# Interface replacements in a minibinder against a PorT family protein

The target was a PorT family protein from a Saprospiraceae bacterium.

Target sequence: MKTKNIFLSIITLMFFTSTSLFGQFNIRGGLNLAKISSSDKSIELKSNPGIQLGFGYELDLGSNLSFRPSLLYSQKGAKVSENNMTSNSRTNYLELPMDVHIRFGDADDNRLGIYAGPYVGFLLSATTDDANVKDLYKSTEYGFNAGLTYDIYMITVGLNYGAGLSNVADDTDIGDIEIKNQNLSLIGIFNF

Starting binder sequence: DIIEIIITFLRNFFRVYSEAYNYRRYIRRRYRRPSEERRRELRAFDRRVRLIFRAQLVDFLQAL

Here is the predicted structure of the unmutated complex.
């Protein structure tokens, strides 16, 4: 109860004072096709569909340049095939992408854009075929996003590719196997 | 009851978005050439529309 009232007061203040700042709030949703790259080529890895949802703020830096930090819930993972059996591995992250976005054209018109930036992710949960396997994964991962966008008034649609740079397997020592996230996403962003 | 709150929010959102998009098209046709006056008018309008959406979101969160 108190937490909701404080939250609403902060949101209201941010929404109605930020018009003097050069930026826009946004909410974001998308569809993920996540998989894992492995240093062991004998393992067959397939895409695992998932969703992302979040919000952020886009700071106008001038000259069609902006900086867009976001906070996302993002479902990643992979399907692992071995001996004609497929296991569904799901890893869910709280993710903080920090993208620099360049758009081309007049701000009055629909615009193409490109963006790139680092991300960090914090593991919220992990399952394989409904069994909790969070202990098999590191709590933190990081990587890099790049994407293409098209603006339609207050809506931006985009295609995102995220490449993990950190090994997400909890290092139990043996084997030299590294596992890194990859994520191809179709995203929609509403700017307000 | 929650479903009704969500439906009302979505209805108001899409109505405002559609009206705003149509008004922007009207302004583009009225000012056939890009000009500082057109840009200034569109920016002022877009700022007002953003405030409307922010108010709608706050009202929605309060209703929950």
């Amino acid at each position: 109860m108190k937490t909701k009232n404080i939250f609403l007061s902060i949101i209201t203040l941010m929404f109605f004072t930020s018009t003097s700042l050069f930026g826009q709030f946004n909410i974001r949703g998308g569809l993920n096709l996540a998989k894992i790259s492995s240093s062991d080529k004998s393992i067959e890895l397939k895409s695992n569909p998932g969703i992302q949802l979040g919000f952020g703020y886009e700071l106008d830096l001038g000259s069609n340049l902006s900086f867009r930090p976001s906070l996302l819930y993002s479902q990643k993972g992979a399907k692992v095939s071995e001996n004609n059996m497929t296991s569904n591995s799901r890893t869910n992250y709280l993710e903080l992408p920090m993208d620099v976005h360049i758009r081309f054209g007049d701000a009055d018109d629909n615009r193409l854009g490109i963006y790139a930036g680092p991300y960090v992710g914090f593991l919220l949960s992990a399952t394989t075929d409904d069994a909790n396997v969070k202990d098999l994964y590191k709590s933190t991962e990081y990587g890099f996003n790049a994407g293409l966008t098209y603006d339609i008034y207050m809506i931006t649609v985009g295609l995102n590719y995220g490449a993990g740079l950190s090994n997400v397997a909890d290092d139990t020592d043996i084997g030299d196997i590294e596992i890194k996230n990859q994520n191809l996403s179709l995203i929609g962003i509403f700017n307000f | 009851d929650i479903i009704e709150i969500i439906i009302t929010f979505l209805r108001n959102f899409f109505r405002v978005y559609s009206e705003a998009y149509n008004y922007r098209r009207y302004i583009r046709r009225r000012y056939r050439r890009p000009s500082e006056e057109r840009r200034r008018e569109l920016r002022a309008f877009d700022r007002r529309v953003r405030l409307i959406f922010r108010a709608q979101l706050v009202d929605f969160l309060q209703a929950l």

All structures and binding outcomes described here were predicted, and none was measured.

## Design 1: Arg39Pro and Leu61Asn

Once proline in place of Arg39 and asparagine in place of Leu61 were introduced, the protein became a weaker predicted binder than the starting baseline. In the binder's second helix, Arg39 had formed a salt bridge with target Asp106, and Leu61 had rested against target Leu8. The variant could not be placed reliably. Proline may have disturbed the helix, or polar asparagine may have suited a hydrophobic neighbour poorly.

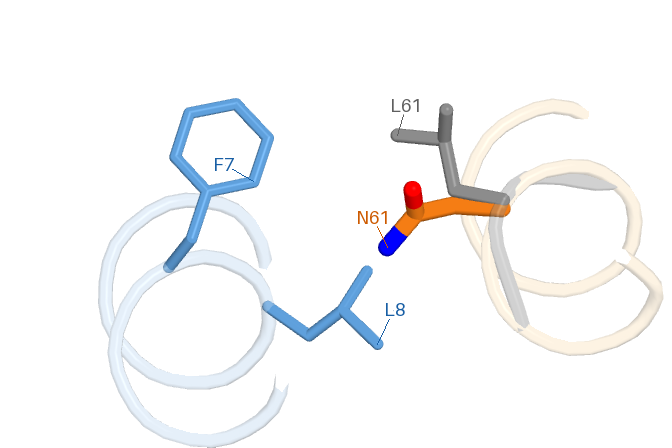
Leu61Asn is overlaid on the baseline pose near target Phe7 and Leu8, with the old side chain gray, the new one orange and target residues blue. The close-ups each come from a single predicted structure, whose polar contacts are dashed; some don't hold up in repeat predictions, and the text doesn't count them.

## Design 2: Leu42Phe and Asp46Glu

With phenylalanine in place of Leu42 and glutamate in place of Asp46, predicted binding went down. In the second helix, Leu42 had touched target Asp108, while Asp46 had hydrogen-bonded to target Tyr153. No dependable complex emerged, but both replacements were larger and may have fitted poorly against these target loops.

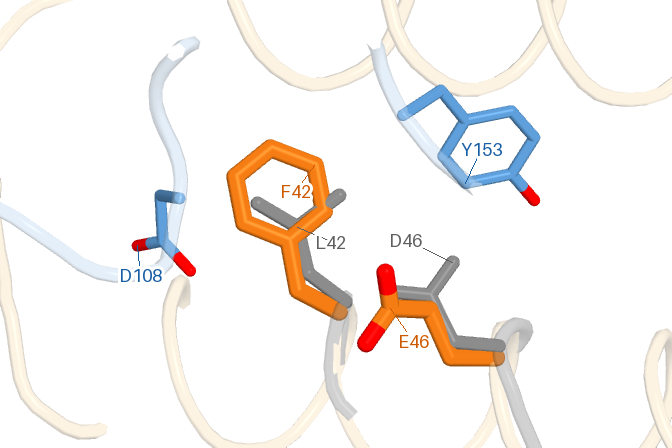
Asp46Glu and Leu42Phe are shown with target Asp108 and Tyr153.

## Design 3: Tyr21Arg and Val49Leu

With arginine in place of Tyr21 and leucine in place of Val49, predicted affinity was greatly reduced. Tyr21, in the first helix, had lain against target Tyr153, and Val49, in the second, against target Met154. The new arrangement was uncertain, so lost aromatic packing and crowding by leucine both remained possible causes.

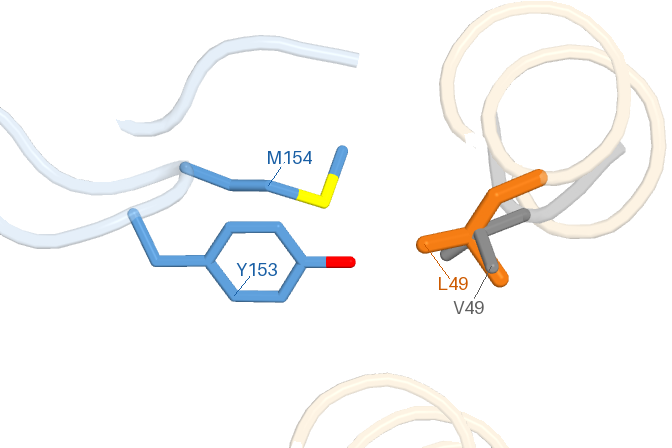
Val49Leu is shown with target Tyr153 and Met154.

## Design 4: Leu42Phe, Ala55Thr and Leu57Glu

Judged against the baseline, the design with phenylalanine in place of Leu42, threonine in place of Ala55 and glutamate in place of Leu57 had a much looser modelled hold. Along the second helix, Leu42 had met target Asp108, Ala55 had grazed target Phe16, and Leu57 had packed against target Phe15 and Phe192. A charge beside those rings was plausibly costly, although there was no trustworthy pose to confirm it.

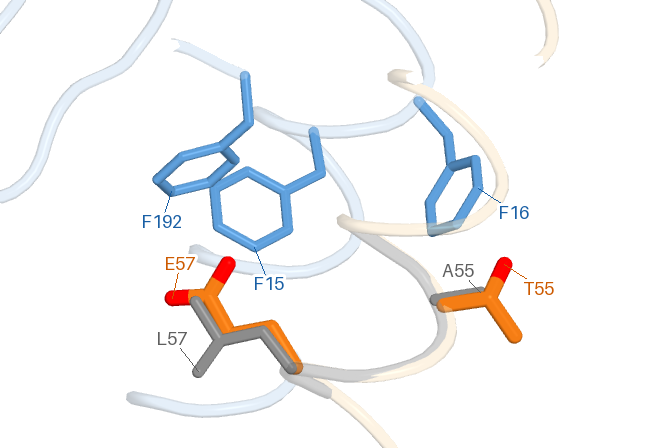
Leu57Glu and Ala55Thr are overlaid on the baseline pose near target Phe15, Phe16 and Phe192.

## Design 5: Tyr17Leu, Tyr21Phe and Phe53Val

With leucine in place of Tyr17, phenylalanine in place of Tyr21 and valine in place of Phe53, computed affinity appeared lower than the baseline's. Tyr17, in the first helix, had hydrogen-bonded to the target's Ile152 backbone and touched its Tyr153, Ile155 and Phe190, whereas leucine made no lasting contact. Position 21 shifted from target Tyr153 to Ile152, and position 53, in the second helix, traded target Met154 and Phe190 for Phe192. Target Asp108 gained a salt bridge with binder Arg43 but lost contact with binder Leu42. The smaller side chains probably covered the hydrophobic surface less well.

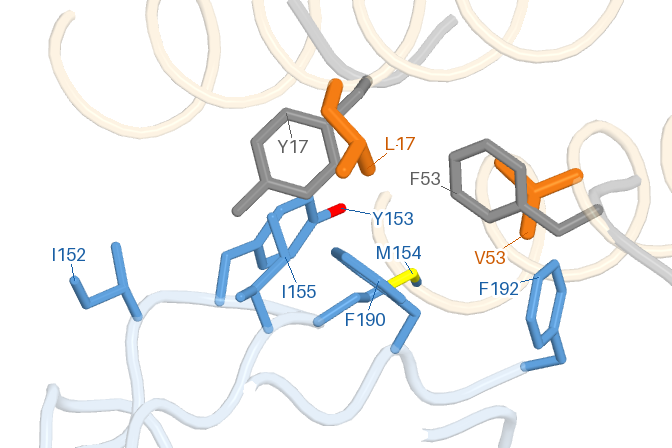
Tyr17Leu and Phe53Val are shown with target Ile152, Tyr153, Met154, Ile155, Phe190 and Phe192.

## Design 6: Ala20Gly, Arg54Ile and Leu57Ala

The change was glycine in place of Ala20, isoleucine in place of Arg54 and alanine in place of Leu57, and the predicted effect was a looser hold. Ala20, in the first helix, had touched target Tyr153. Arg54, in the second, had packed against target Phe15, Phe25 and Phe192, hydrogen-bonding to the target's Ser18 and its Phe15 and Phe192 backbones. The new contacts were unresolved, but isoleucine's side chain could not supply such bonds, alanine offered less packing surface, and glycine may have destabilized the helix.

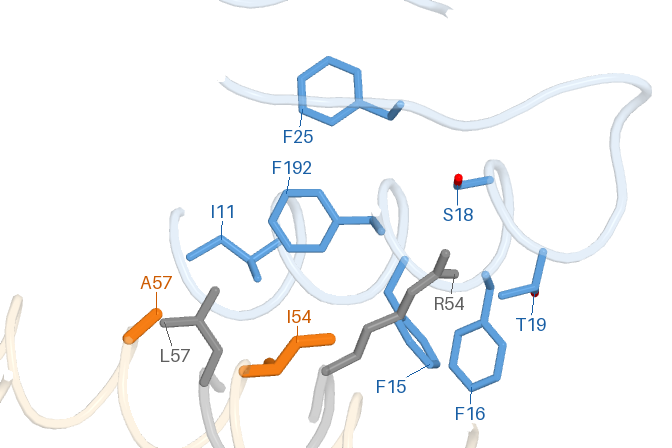
Arg54Ile and Leu57Ala are shown with target residues including Phe15, Ser18, Phe25 and Phe192.

## Design 7: Arg28Lys and Phe53Leu

Once lysine in place of Arg28 and leucine in place of Phe53 were introduced, the protein became a tighter predicted binder. Lys28, in the first helix, preserved the salt bridge to target Asp109 and the hydrogen bond to the target's Asp108 backbone. Leu53 retained target Met154 and Phe190 and added Phe192, which binder Phe13 now also reached, although binder Arg54 lost its bond to target Ser18. Leucine may have fitted this patch better than phenylalanine or the shorter valine, but its effect was not isolated. This design became the baseline.

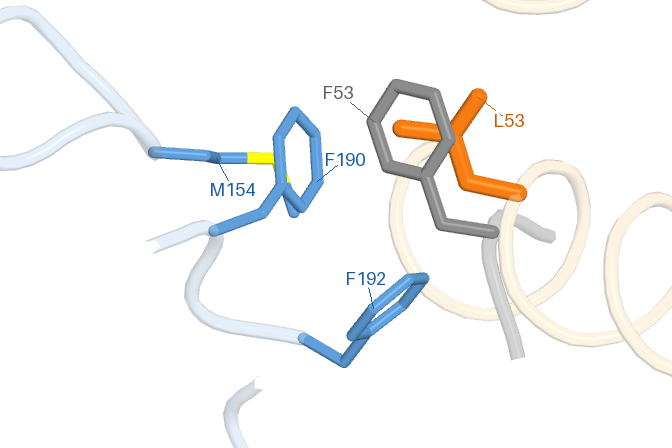
Phe53Leu is shown with target Met154, Phe190 and Phe192.

## Design 8: Tyr17Phe, Arg39Glu and Leu57Pro

With phenylalanine in place of Tyr17, glutamate in place of Arg39 and proline in place of Leu57, predicted binding went down sharply. No convincing pose was found. Phenylalanine lacked the hydroxyl for bonding to the target's Ile152 backbone, and glutamate put a like charge where Arg39 had brushed target Asp108. Proline may also have distorted the helix where Leu57 had met target Phe15 and Phe192.

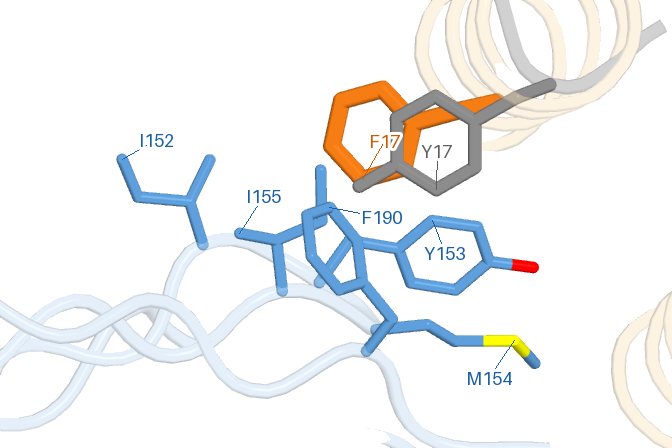
Tyr17Phe is shown with target Ile152, Tyr153, Met154, Ile155 and Phe190.

## Design 9: Arg24Trp, Arg39His and Leu57Phe

With tryptophan in place of Arg24, histidine in place of Arg39 and phenylalanine in place of Leu57, predicted affinity improved. Trp24, in the first helix, stayed against target Tyr153 but gave up the bond to the target's Asp108 backbone. His39 hydrogen-bonded to that aspartate, which Arg39 had only skimmed. Phe57 kept target Phe15 and Phe192 and extended to Ile11, Phe25 and Ile27, a broader hydrophobic fit that may have contributed to the gain.

Elsewhere, binder Tyr21, Lys28 and Pro34 gained packing against target Ile152, Asp109 and Asp106, respectively. Binder Tyr17 lost its hydrogen bond, and binder Asp46 its packing against target Tyr153. All three replacements entered the baseline.

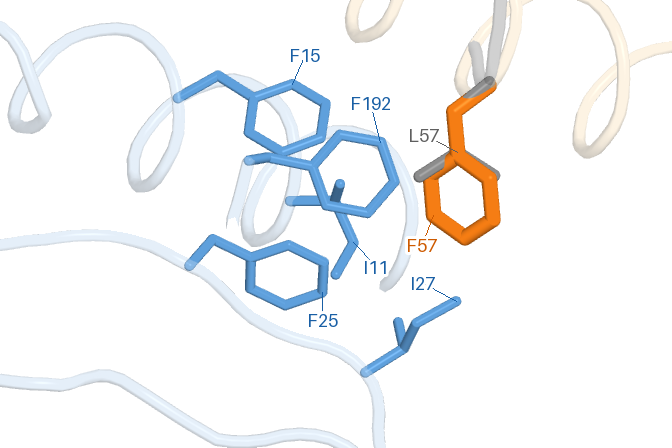
Leu57Phe is shown with target Ile11, Phe15, Phe25, Ile27 and Phe192.

## Design 10: Tyr17Arg, Lys28Leu and Val58Thr

Judged against the baseline, the design with arginine in place of Tyr17, leucine in place of Lys28 and threonine in place of Val58 had a far looser predicted hold. Tyr17 had covered target Tyr153, Met154, Ile155 and Phe190, Lys28 had paired with target Asp109, and Val58, in the second helix, had touched target Phe15. The complex was poorly defined, but adding polarity at hydrophobic sites while removing a salt bridge probably mismatched the surfaces.

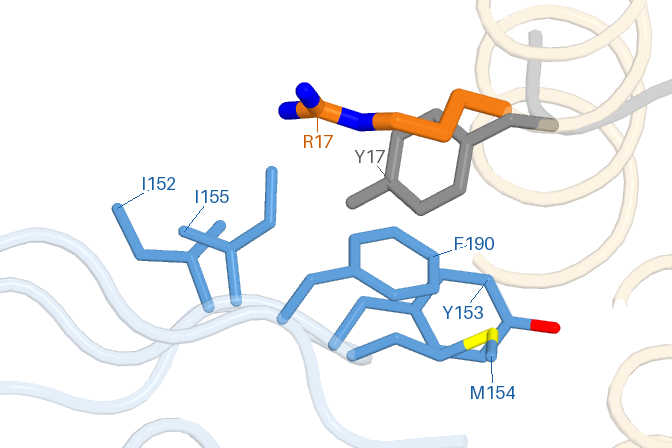
Tyr17Arg is overlaid on the baseline pose near target Ile152, Tyr153, Met154, Ile155 and Phe190.

## Design 11: Tyr17Trp, Arg50Ile and Arg54Leu

With tryptophan in place of Tyr17, isoleucine in place of Arg50 and leucine in place of Arg54, computed affinity appeared far lower than the baseline's. Both second-helix arginines had combined packing with hydrogen bonds to the target's terminal backbone, Arg50 at Asn191 and Phe192, and Arg54 at Phe192. Losing those donors may have mattered, as may tryptophan's bulk near target Tyr153, but no reliable structure separated these explanations.

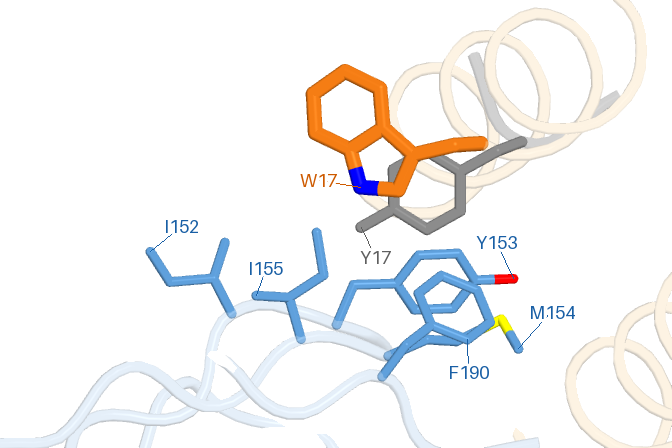
Tyr17Trp is overlaid on the baseline pose near target Ile152, Tyr153, Met154, Ile155 and Phe190.

## Design 12: Val49Arg, Leu53Ala and Arg54Val

The change was arginine in place of Val49, alanine in place of Leu53 and valine in place of Arg54, and the predicted effect was a much looser hold. Val49 had made only glancing contact with target Tyr153 and Met154. Leu53, however, had covered target Met154 and Phe190, and Arg54 had engaged target Phe15 and Phe192. Shortening both probably removed useful contacts, though the variant's placement was uncertain.

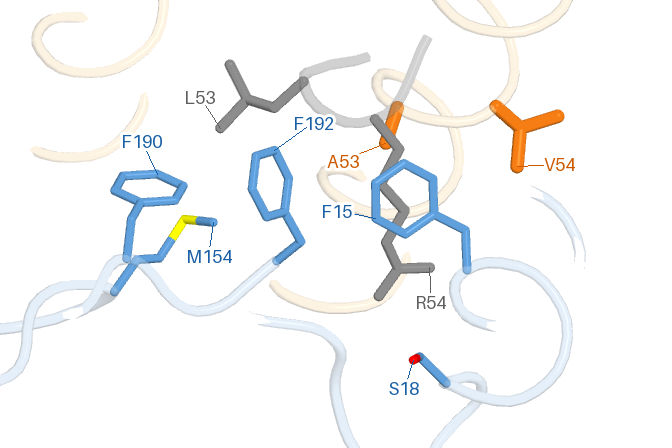
Arg54Val and Leu53Ala are overlaid on the baseline pose near target Phe15, Ser18, Met154, Phe190 and Phe192.

## Design 13: Arg50Tyr and Leu61Ser

Once tyrosine in place of Arg50 and serine in place of Leu61 were introduced, the protein became a much weaker predicted binder. It had no well-defined binding mode. Tyrosine probably could not reproduce arginine's bonds to the backbone of target Asn191 and Phe192, while small, polar serine offered little to target Leu8.

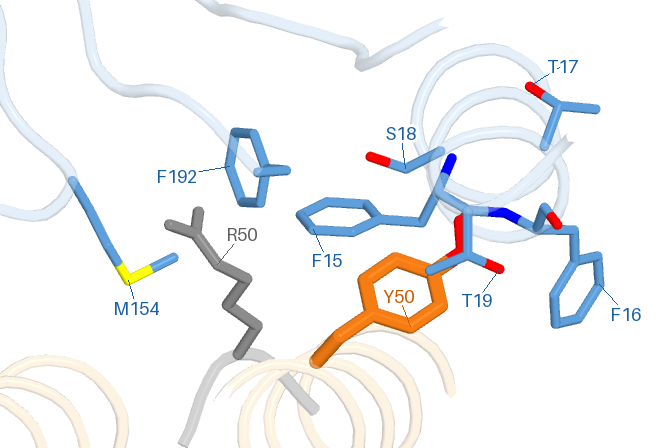
Arg50Tyr is shown with target residues including Phe15, Ser18, Met154 and Phe192.

## Design 14: Tyr23Glu, Val49Ala and Val58Leu

With glutamate in place of Tyr23, alanine in place of Val49 and leucine in place of Val58, predicted binding went up. Leu58 kept target Phe15 and also reached Ile11, suggesting that a longer hydrophobic side chain suited this target helix. Position 23, in the first helix, had no persistent contact before or after, and Ala49 dropped valine's marginal ones, so contacts did not explain any contribution from those two. This design became the baseline.

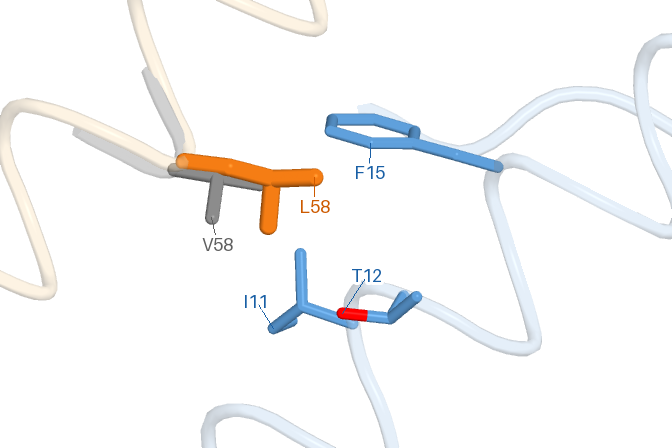
Val58Leu is shown with target Ile11, Thr12 and Phe15.

## Design 15: Leu53Lys and Arg54Ala

With lysine in place of Leu53 and alanine in place of Arg54, predicted affinity was greatly reduced. The binder could not be positioned with confidence. Lysine presumably brought charge against target Met154 and Phe190, while alanine could not replace arginine's packing against target Phe15 and Phe192 or its bond to the latter's backbone.

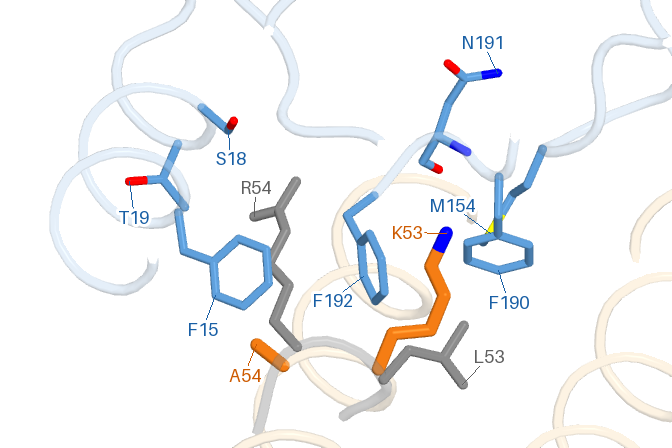
Arg54Ala and Leu53Lys are overlaid on the baseline pose near target residues including Phe15, Met154, Phe190 and Phe192.

## The resulting binder

Design 14 was the best overall, with far stronger predicted binding than the start. It carried Glu23, Trp24, Lys28, His39, Ala49, Leu53, Phe57 and Leu58, and its interface was modelled with confidence.

Final binder sequence: DIIEIIITFLRNFFRVYSEAYNEWRYIKRRYRRPSEERHRELRAFDRRARLILRAQFLDFLQAL

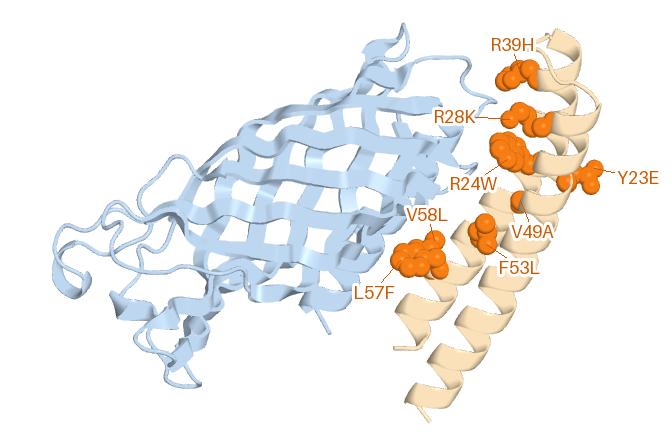
The final complex is shown with the target pale blue, the binder pale orange and the side chains that differ from the start as orange spheres.

## What the target wanted from a binder

The predictions favored broad hydrophobic coverage. On the binder's first helix, Phe13 met target Phe190 and Phe192, while aromatic Tyr17, Tyr21 and Trp24 gathered around target Tyr153. On the second, Leu53 covered target Met154 and Phe190, Phe57 spanned the target's N-terminal helix and nearby strand, and Leu58 and Leu61 lay along that helix.

The favored polar groups were arginines at binder positions 50 and 54 for the target's terminal backbone, and aspartate at 46 for target Tyr153. Binder Lys28, Arg38 and His39 supplied positive charge or hydrogen bonding to the target's acidic loop of Asp106, Asp108 and Asp109.

The predictions disfavored proline in the second helix, small or polar residues at binder positions 53, 57, 58 and 61, and every design that replaced Tyr17, Arg50 or Arg54. Because replacements always came in combination, each of these single-position preferences remained an inference.